A binder for this site on the DUF1902 domain-containing protein from Planctomycetales has to cover greasy side chains while satisfying the charged groups and exposed backbone scattered among them. The surface combines helices, strands and loops, and the binder was a helical miniprotein of 81 residues. All structures and binding effects described here were computational predictions, with no experimental measurement behind them.

Target sequence: MDLSKYSGSGDVPVFNCVIYVSKSDDGGIHARVANLAEFECAAASEREAIMKLVPAFKERVRVLTQSGSEIPWIEPPSPKEPAEQERFVPVHL

Starting binder: MTLREKLIEVAREFKEKGYTEEDFTTEEAFKKFIAYAIKKYGVKNAFSFVEEDGLDFSDPFDRELAIDYMIYFRNIFREAQ

Structure prediction before any mutation:
């Protein structure tokens, strides 16, 4: 992959998508976004959960940014439960 | 140290080795940076999705994630003094 088309850009905004994942008793994955409300899902795998959450998170941030609305970040991120593991997923618009 | 602070230190070390931000436009440099950060600062959990399964750059979703991570690391690299 060649990313040279991004190398000359000024500041490219990158938004952190902080995700907590945990295993469900039935073998699946539960995932939630910790720094923006109303994003959670269940999936068969961590990859499937991230594929559901990251596009939705990105769309919410894009819409709010384009409308000039304040993004209601949860800062600091919601507390992690003992069974959860943190994943760091940056996104650009 | 936060994750971000650890990555800034890794970037400083890479600058001392002669790497530049232009190097972060290649898959090779991206992989080296992550591997070193995991080895030295133990940040594997934050990147385990990326490191354990690897990214398939022919997959559109994985390619978008790779772009996201590379832009983030380039910004870290620019910030590091």
């Amino acid at each position: 992959m060649d990313l040279s088309k991004y190398s000359g850009s000024g500041d490219v905004p990158v938004f952190n998508c902080v995700i907590y994942v945990s295993k469900s008793d039935d073998g699946g994955i539960h995932a939630r976004v910790a720094n923006l409300a109303e994003f959670e899902c269940a999936a068969a795998s961590e990859r499937e959960a991230i594929m559901k959450l990251v596009p939705a998170f990105k769309e919410r941030v894009r819409v709010l940014t384009q409308s000039g609305s304040e993004i209601p970040w949860i800062e600091p991120p919601s507390p992690k439960e003992p069974a959860e593991q943190e994943r760091f997923v940056p996104v650009h618009l | 140290m936060t994750l971000r602070e650890k990555l800034i230190e890794v970037a400083r070390e890479f600058k001392e080795k002669g790497y530049t931000e232009e190097d972060f436009t290649t898959e090779e440099a991206f992989k080296k940076f992550i591997a070193y950060a995991i080895k030295k600062y133990g940040v594997k959990n934050a990147f385990s999705f990326v490191e354990e399964d690897g990214l398939d750059f022919s997959d559109p979703f994985d390619r978008e994630l790779a772009i996201d991570y590379m832009i983030y690391f380039r910004n870290i690299f620019r910030e590091a003094q």

A script chose the edits, and each variant was made from, and compared with, the best design so far. Edited residues always belong to the binder, and the target's residues are identified as such.

## Variant 1: positions 22 and 27

Aspartate went in place of Glu22, which had no steady target contact, and arginine in place of Glu27, which grazed the target's Met1. Predicted stability was essentially unchanged, and the starting design stayed. Neither new residue engaged the target, which probably explains why even a charge reversal mattered little.

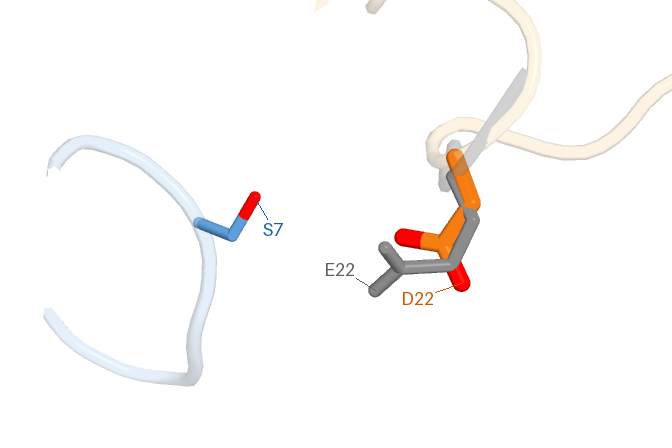
Aspartate in place of Glu22 beside the target's Ser7, with the old side chain gray, the new one orange and target residues blue. In every panel, a dashed line is a polar contact in that particular model; a bond that most other predictions lack is treated as absent in the text.

## Variant 2: positions 48 and 68

Alanine went in place of Ser48, which hydrogen-bonded to the target's Arg87, and serine in place of Asp68, which lay against the target's Pro90, Val91 and His92 and hydrogen-bonded to that histidine, backbone included.

The pair was predicted to stabilize the complex and was kept. Ala48 made only light contacts, while Ser68 preserved the hydrogen bonding and the packing on the proline and valine. A small hydroxyl may do this job without the cost of burying a charge, though neither edit was tested alone.

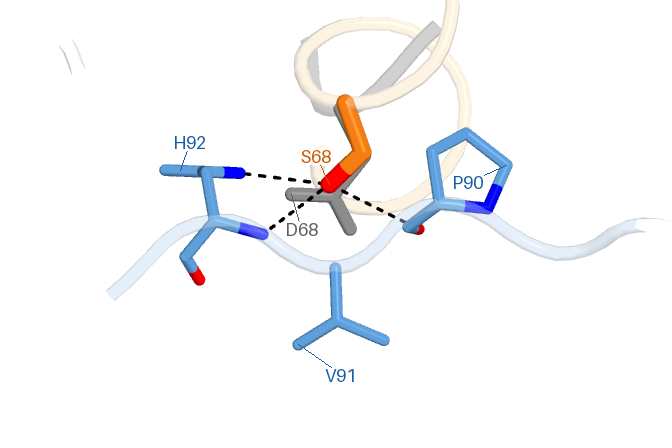
Serine in place of Asp68, with the target's Pro90, Val91 and His92.

## Variant 3: positions 24 and 49

This variant had valine in place of Phe24, which brushed the target's Leu3, and methionine in place of Phe49, which rested on the target's Arg47 and Ile50. The predicted effect was neutral, and neither was adopted. Val24 lost touch, but Met49 covered the same residues as the ring, suggesting that a long nonpolar chain could substitute there.

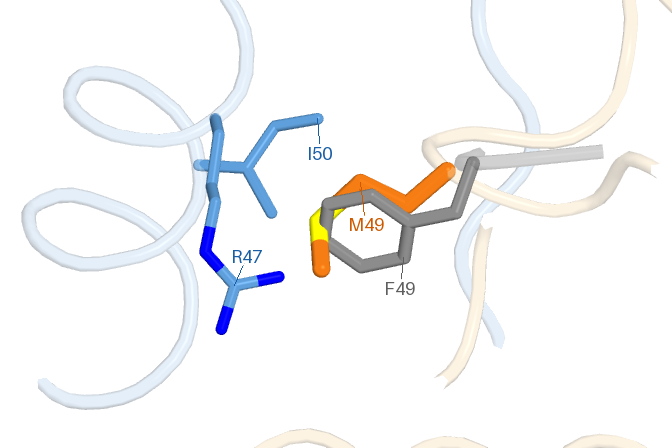
Methionine in place of Phe49, with the target's Arg47 and Ile50.

## Variant 4: positions 25 and 53

Leucine went in place of Thr25, which touched the target's Leu3 and Ser7 and shared a backbone hydrogen bond with the former. Glutamate went in place of Asp53, which had no steady partner.

These edits were expected to help and were carried forward. Leu25 gave up the backbone bond and settled on the target's Tyr6 and Ser7, while Glu53 just reached the target's Arg47. The binder's Glu22 and Asn45 also gained hydrogen bonds, to the target's Gly8 backbone and Gln85 respectively. Nonpolar cover for the tyrosine ring was one plausible contributor.

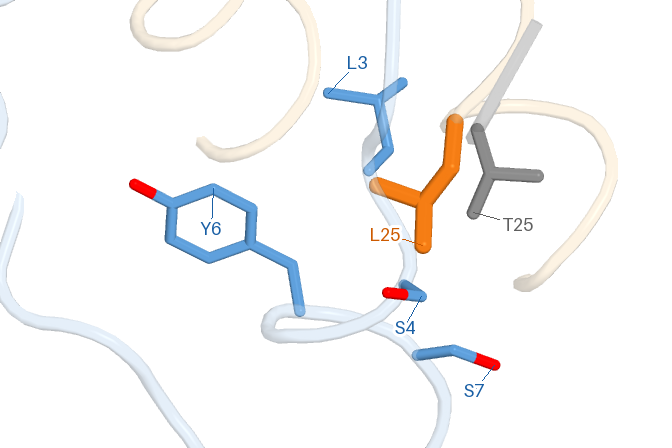
Leucine in place of Thr25, with the target's Leu3, Ser4, Tyr6 and Ser7.

## Variant 5: positions 27 and 67

The edits were tyrosine in place of Glu27, by then without steady contact, and serine in place of Ile67, which nestled among the target's Met1, Leu3, Tyr6 and His92. No clear change was predicted, so the best design so far stood.

Ser67 traded its packing for a hydrogen bond to the histidine. Meanwhile Tyr27 lay on the target's Met1 and bonded to it backbone to backbone, and the binder's Ile71 reached the target's Leu3. These gains may have offset the missing isoleucine.

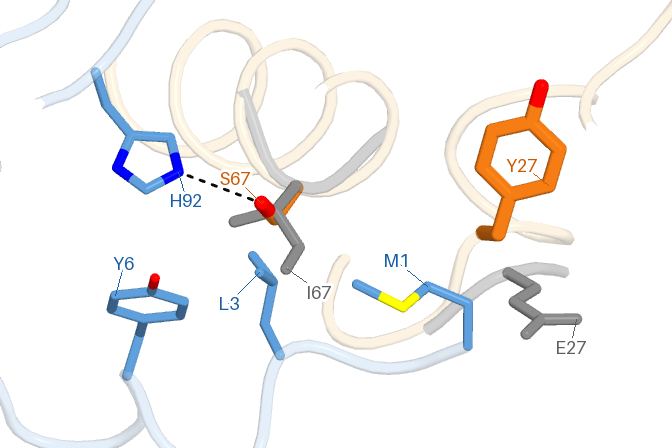
Serine in place of Ile67 and tyrosine in place of Glu27, with the target's Met1, Leu3, Tyr6 and His92.

## Variant 6: positions 46 and 72

Glutamine went in place of Ala46, whose backbone hydrogen-bonded to that of the target's Phe88, and alanine in place of Tyr72, which leaned on the target's Val14, Phe88 and Pro90.

The predicted effect was positive, and both were retained. Gln46 kept the backbone bond, Ala72 touched only the proline, and the binder's Glu22 lost its contacts. Those changes did not explain the gain, though the tyrosine may have been crowding the interface.

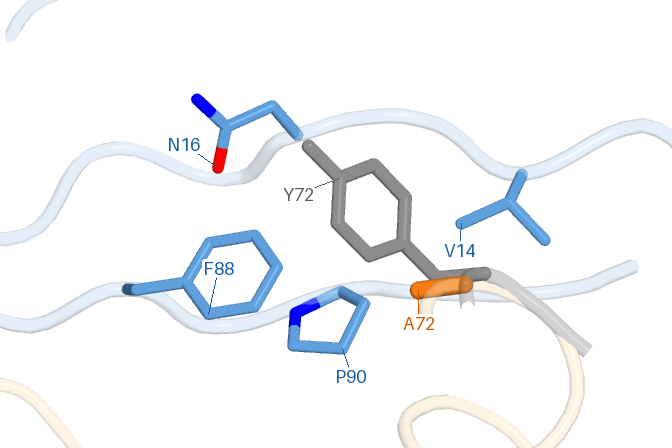
Alanine in place of Tyr72, with the target's Val14, Asn16, Phe88 and Pro90.

## Variant 7: positions 47 and 69

Tryptophan went in place of Phe47, which touched the target's Phe88. Isoleucine went in place of Tyr69, which covered the target's Phe88 and Pro90 and hydrogen-bonded to the phenylalanine's backbone.

The pair was predicted to destabilize the complex sharply and was discarded. Trp47 still met the phenylalanine, but Ile69 held only the proline, which the binder's Ala72 no longer reached. Lacking a hydroxyl, isoleucine may have left the strand's backbone unsatisfied, although tryptophan's bulk could also have cost something.

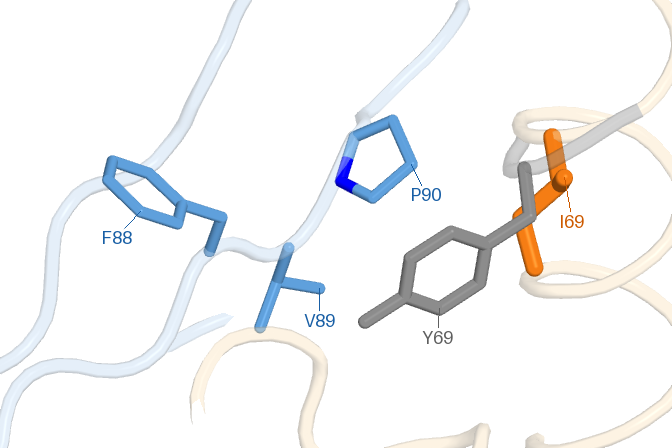
Isoleucine in place of Tyr69, with the target's Phe88, Val89 and Pro90.

## Variant 8: positions 26 and 67

Here phenylalanine went in place of Thr26, a loop residue skimming the target's Leu3, and leucine in place of Ile67, which contacted the target's Met1, Leu3, Tyr6 and His92.

This was expected to hurt badly, and both were dropped. Phe26 merely grazed the target's Asp2, Leu67 lost the methionine, and the binder's Leu25 slipped off the tyrosine. Unlike in the Ser67 variant, no new contact made up for the loss, which may account for part of the penalty.

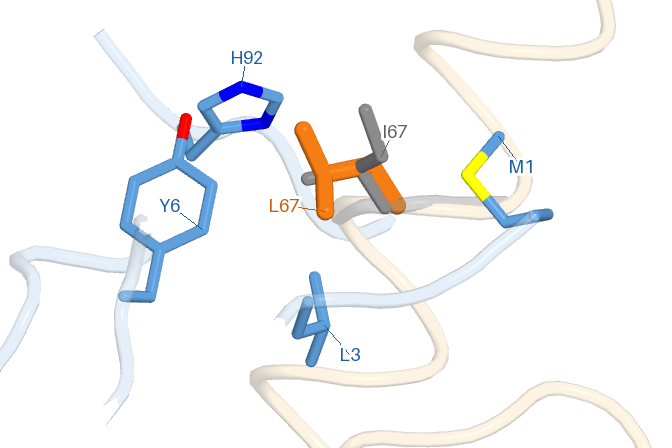
Leucine in place of Ile67, with the target's Met1, Leu3, Tyr6 and His92.

## Variant 9: positions 49 and 64

Serine went in place of Phe49, which sat on the target's Arg47 and Ile50, and alanine in place of Glu64, which hydrogen-bonded to the target's His92.

The predicted effect was strongly negative, and neither was kept. Ser49 scarcely reached the isoleucine, Ala64 lost the hydrogen bond, and the binder's Phe61 left the target's Val54. Both new side chains were probably too short for their predecessors' roles.

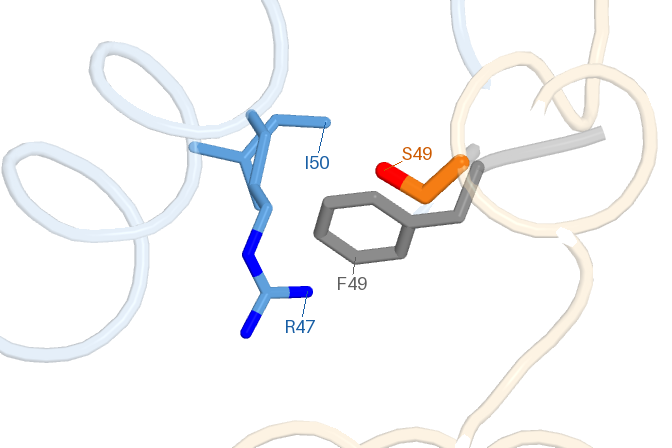
Serine in place of Phe49, with the target's Arg47 and Ile50.

## Variant 10: positions 64 and 67

Valine in place of Glu64, a hydrogen-bond partner of the target's His92, was combined with leucine in place of Ile67, from the cluster around the target's Met1 and Tyr6.

The combination was predicted to destabilize the complex and was set aside. Val64 only brushed the target's Lys58 and His92, and Leu67 again missed the methionine. Either the lost polar bond or leucine's different branching could have been responsible.

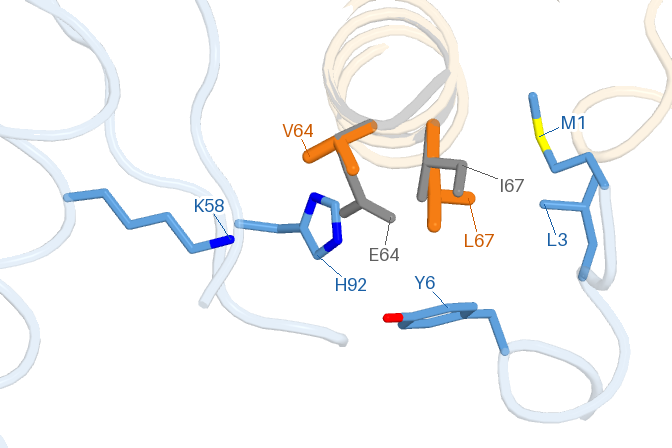
Leucine in place of Ile67 and valine in place of Glu64, with the target's Met1, Leu3, Tyr6, Lys58 and His92.

## Variant 11: positions 64 and 68

Arginine went in place of Glu64 and asparagine in place of Ser68. Both old residues hydrogen-bonded to the target's His92, and the serine also touched the target's Pro90 and Val91.

The edits were expected to hurt and were not adopted. Arg64 found no steady partner, perhaps repelled by the target's Lys58. Asn68 bonded to the proline and histidine only through their backbone, and the binder's Ile67 lost the histidine too. The looser hold on that residue was a likely cause.

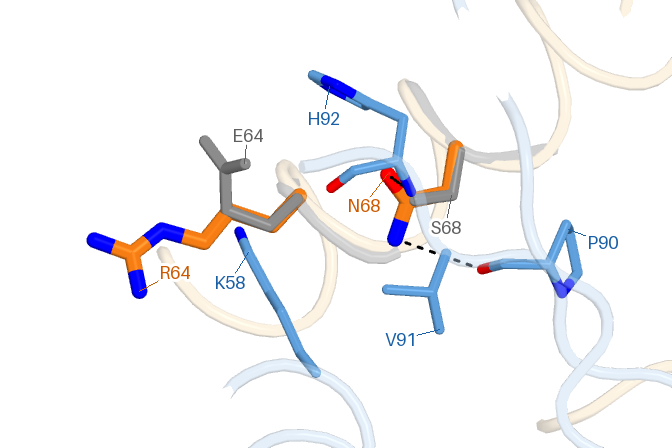
Asparagine in place of Ser68 and arginine in place of Glu64, with the target's Lys58, Pro90, Val91 and His92.

## Variant 12: positions 45 and 71

Aspartate went in place of Asn45, which made a backbone hydrogen bond to the target's Arg87, and leucine in place of Ile71, which contacted the target's Tyr6, Val12, Val14 and His92.

The predicted effect was positive, making this the best design so far. Asp45 kept the bond, Leu71 released only the target's Val14, and the binder's Glu22 engaged the target's Ser7 and Gly8. A negative charge near the arginine or a better seating of the loop may have contributed.

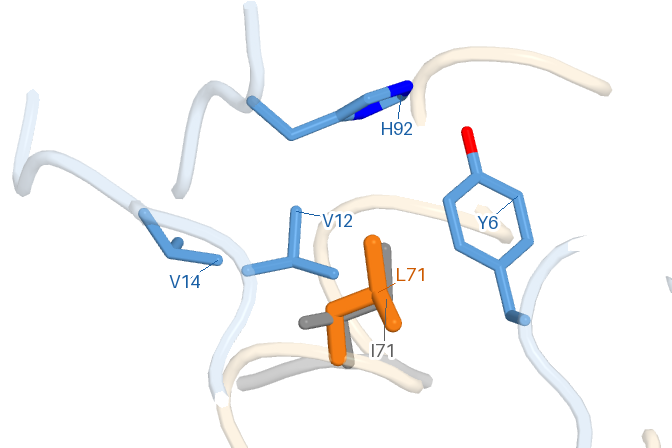
Leucine in place of Ile71, with the target's Tyr6, Val12, Val14 and His92.

## Variant 13: positions 46 and 52

Glutamate went in place of Gln46, backbone-bonded to the target's Phe88, and aspartate in place of Glu52, which lacked steady contact. The change was expected neither to help nor to hurt, and was not kept. The new glutamate preserved the bond, as a main-chain role would suggest, and Asp52 remained uninvolved.

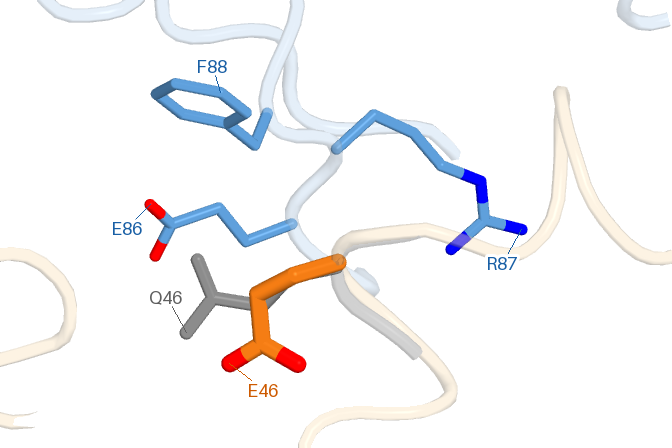
Glutamate in place of Gln46, with the target's Glu86, Arg87 and Phe88.

## Variant 14: positions 25 and 73

This variant carried phenylalanine in place of Leu25, which rested on the target's Tyr6, and lysine in place of Phe73, which lightly touched the target's Phe88.

A large destabilization was predicted, and both were rejected. Phe25 added contact with the target's Leu3 and Lys73 had no steady partner, while the binder's Glu22 and Phe61 lost some contacts. The ring may have displaced the target's loop, or the lysine may have disturbed the binder's own core.

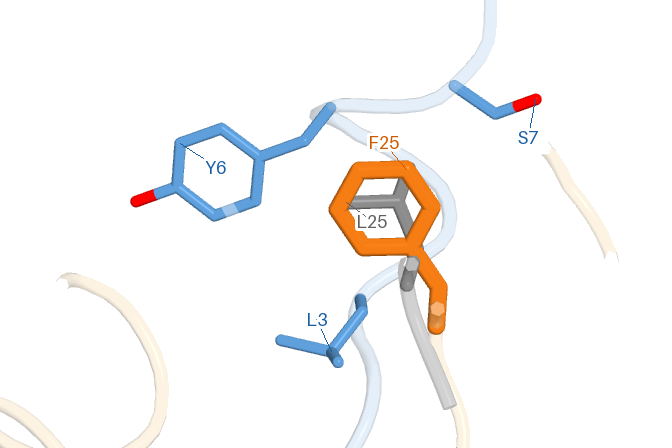
Phenylalanine in place of Leu25, with the target's Leu3, Tyr6 and Ser7.

## Variant 15: positions 17 and 49

Glutamine went in place of Lys17, which had no steady contact, and tyrosine in place of Phe49, which covered the target's Arg47 and Ile50. The predicted effect was negligible, so the best design so far remained.

Gln17 stayed clear of the target. Tyr49 kept the packing, extended it to the target's Glu46 and hydrogen-bonded to the arginine. Such a bond may have gained little over bonding to water.

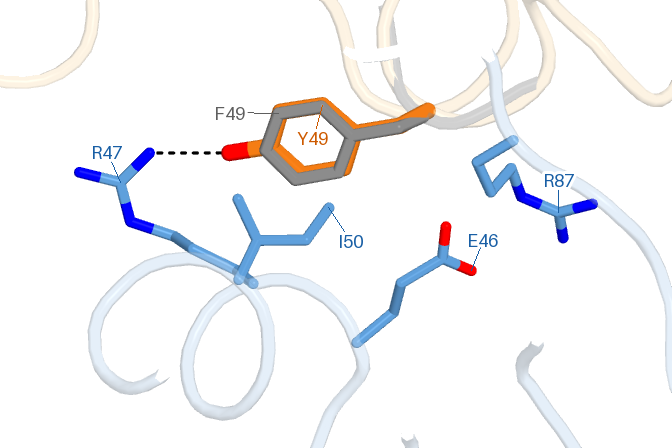
Tyrosine in place of Phe49, with the target's Glu46, Arg47, Ile50 and Arg87.

## Variant 16: positions 49 and 66

Tyrosine in place of Phe49, on the target's Arg47 and Ile50, was paired with isoleucine in place of Ala66, which had no steady contact. Stability was predicted to stay about level, and neither was retained. Tyr49 repeated its contacts and Ile66 reached the target's Met1, suggesting that extra cover there added little.

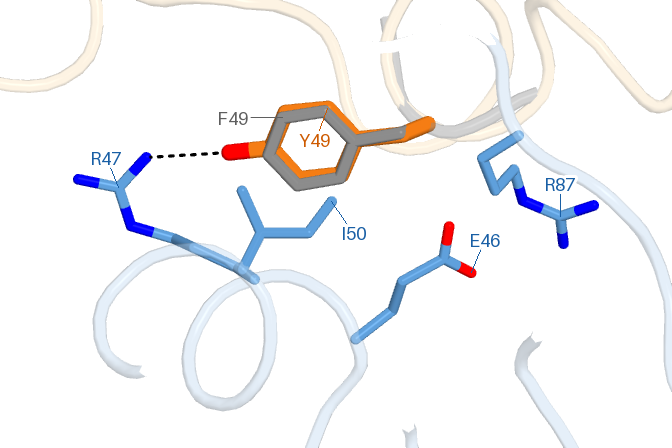
Tyrosine in place of Phe49, shown with the target's Glu46, Arg47, Ile50 and Arg87.

## Variant 17: positions 72 and 74

Valine went in place of Ala72, which touched the target's Pro90, and also in place of Arg74, which hydrogen-bonded to the target's Ser9 and Tyr6 backbone.

The predicted effect was severely negative, and the variant was discarded. Val72 added contacts with the target's Val14 and Phe88, Val74 had none, and the binder's Phe49 came off the target's helix. Lost anchoring of the loop, renewed crowding at position 72, or both could explain this.

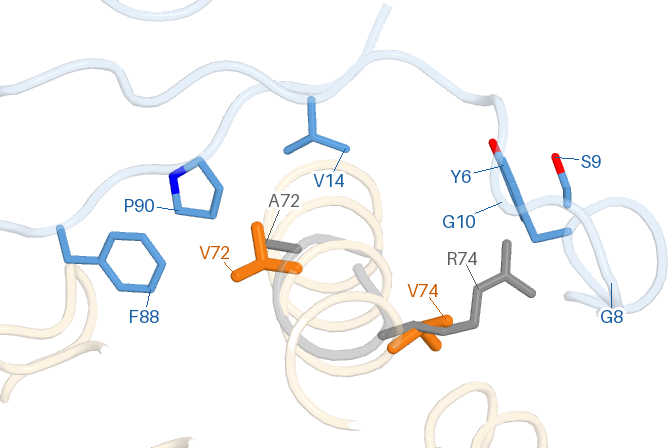
Valine in place of Ala72 and of Arg74, with the target's Tyr6, Gly8, Ser9, Gly10, Val14, Phe88 and Pro90.

## The resulting design

Variant 12 was the best overall, with a confidently modelled interface and a complex predicted to be far more stable than the starting one. It carried Leu25, Asp45, Gln46, Ala48, Glu53, Ser68, Leu71 and Ala72.

Final binder: MTLREKLIEVAREFKEKGYTEEDFLTEEAFKKFIAYAIKKYGVKDQFAFVEEEGLDFSDPFDRELAISYMLAFRNIFREAQ

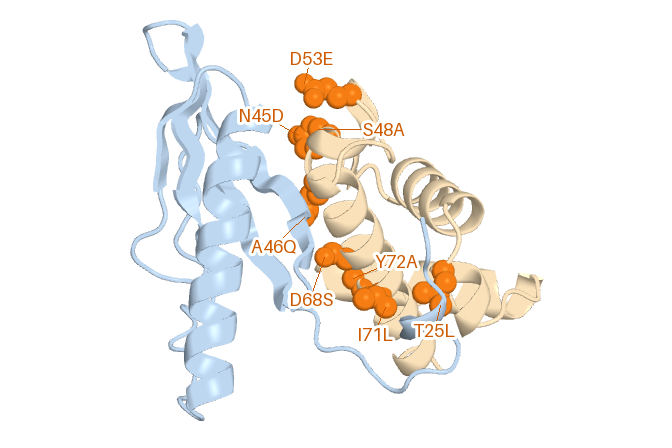
The final complex, with the target pale blue, the binder pale orange and side chains that differ from the start as orange spheres.

## What the target wanted

Because edits came in pairs, single-position preferences remained inferences. Along the target's strand from Arg87 to His92, the predictions favored backbone hydrogen bonding from binder positions 45 and 46, tyrosine at 69, small residues at 48, 68 and 72, and glutamate at 64. Around the target's Tyr6 they favored aliphatic packing from Leu25, Ile67 and Leu71, with Arg74 bonding to the adjoining loop.

On the target's helix, the predictions favored a large side chain at binder position 49, whether phenylalanine, methionine or tyrosine. The binder's Phe61 packed there too, and its Asp59 and Asp62 formed salt bridges with the target's Arg47, though these were never edited.

The predictions argued against removing the hydrogen-bonding groups at binder positions 64, 69 and 74, shrinking 49 to serine, or using leucine at 67. Added bulk at 25, 68 or 72 was also suspect, and extra contacts alone did not reliably improve predicted binding.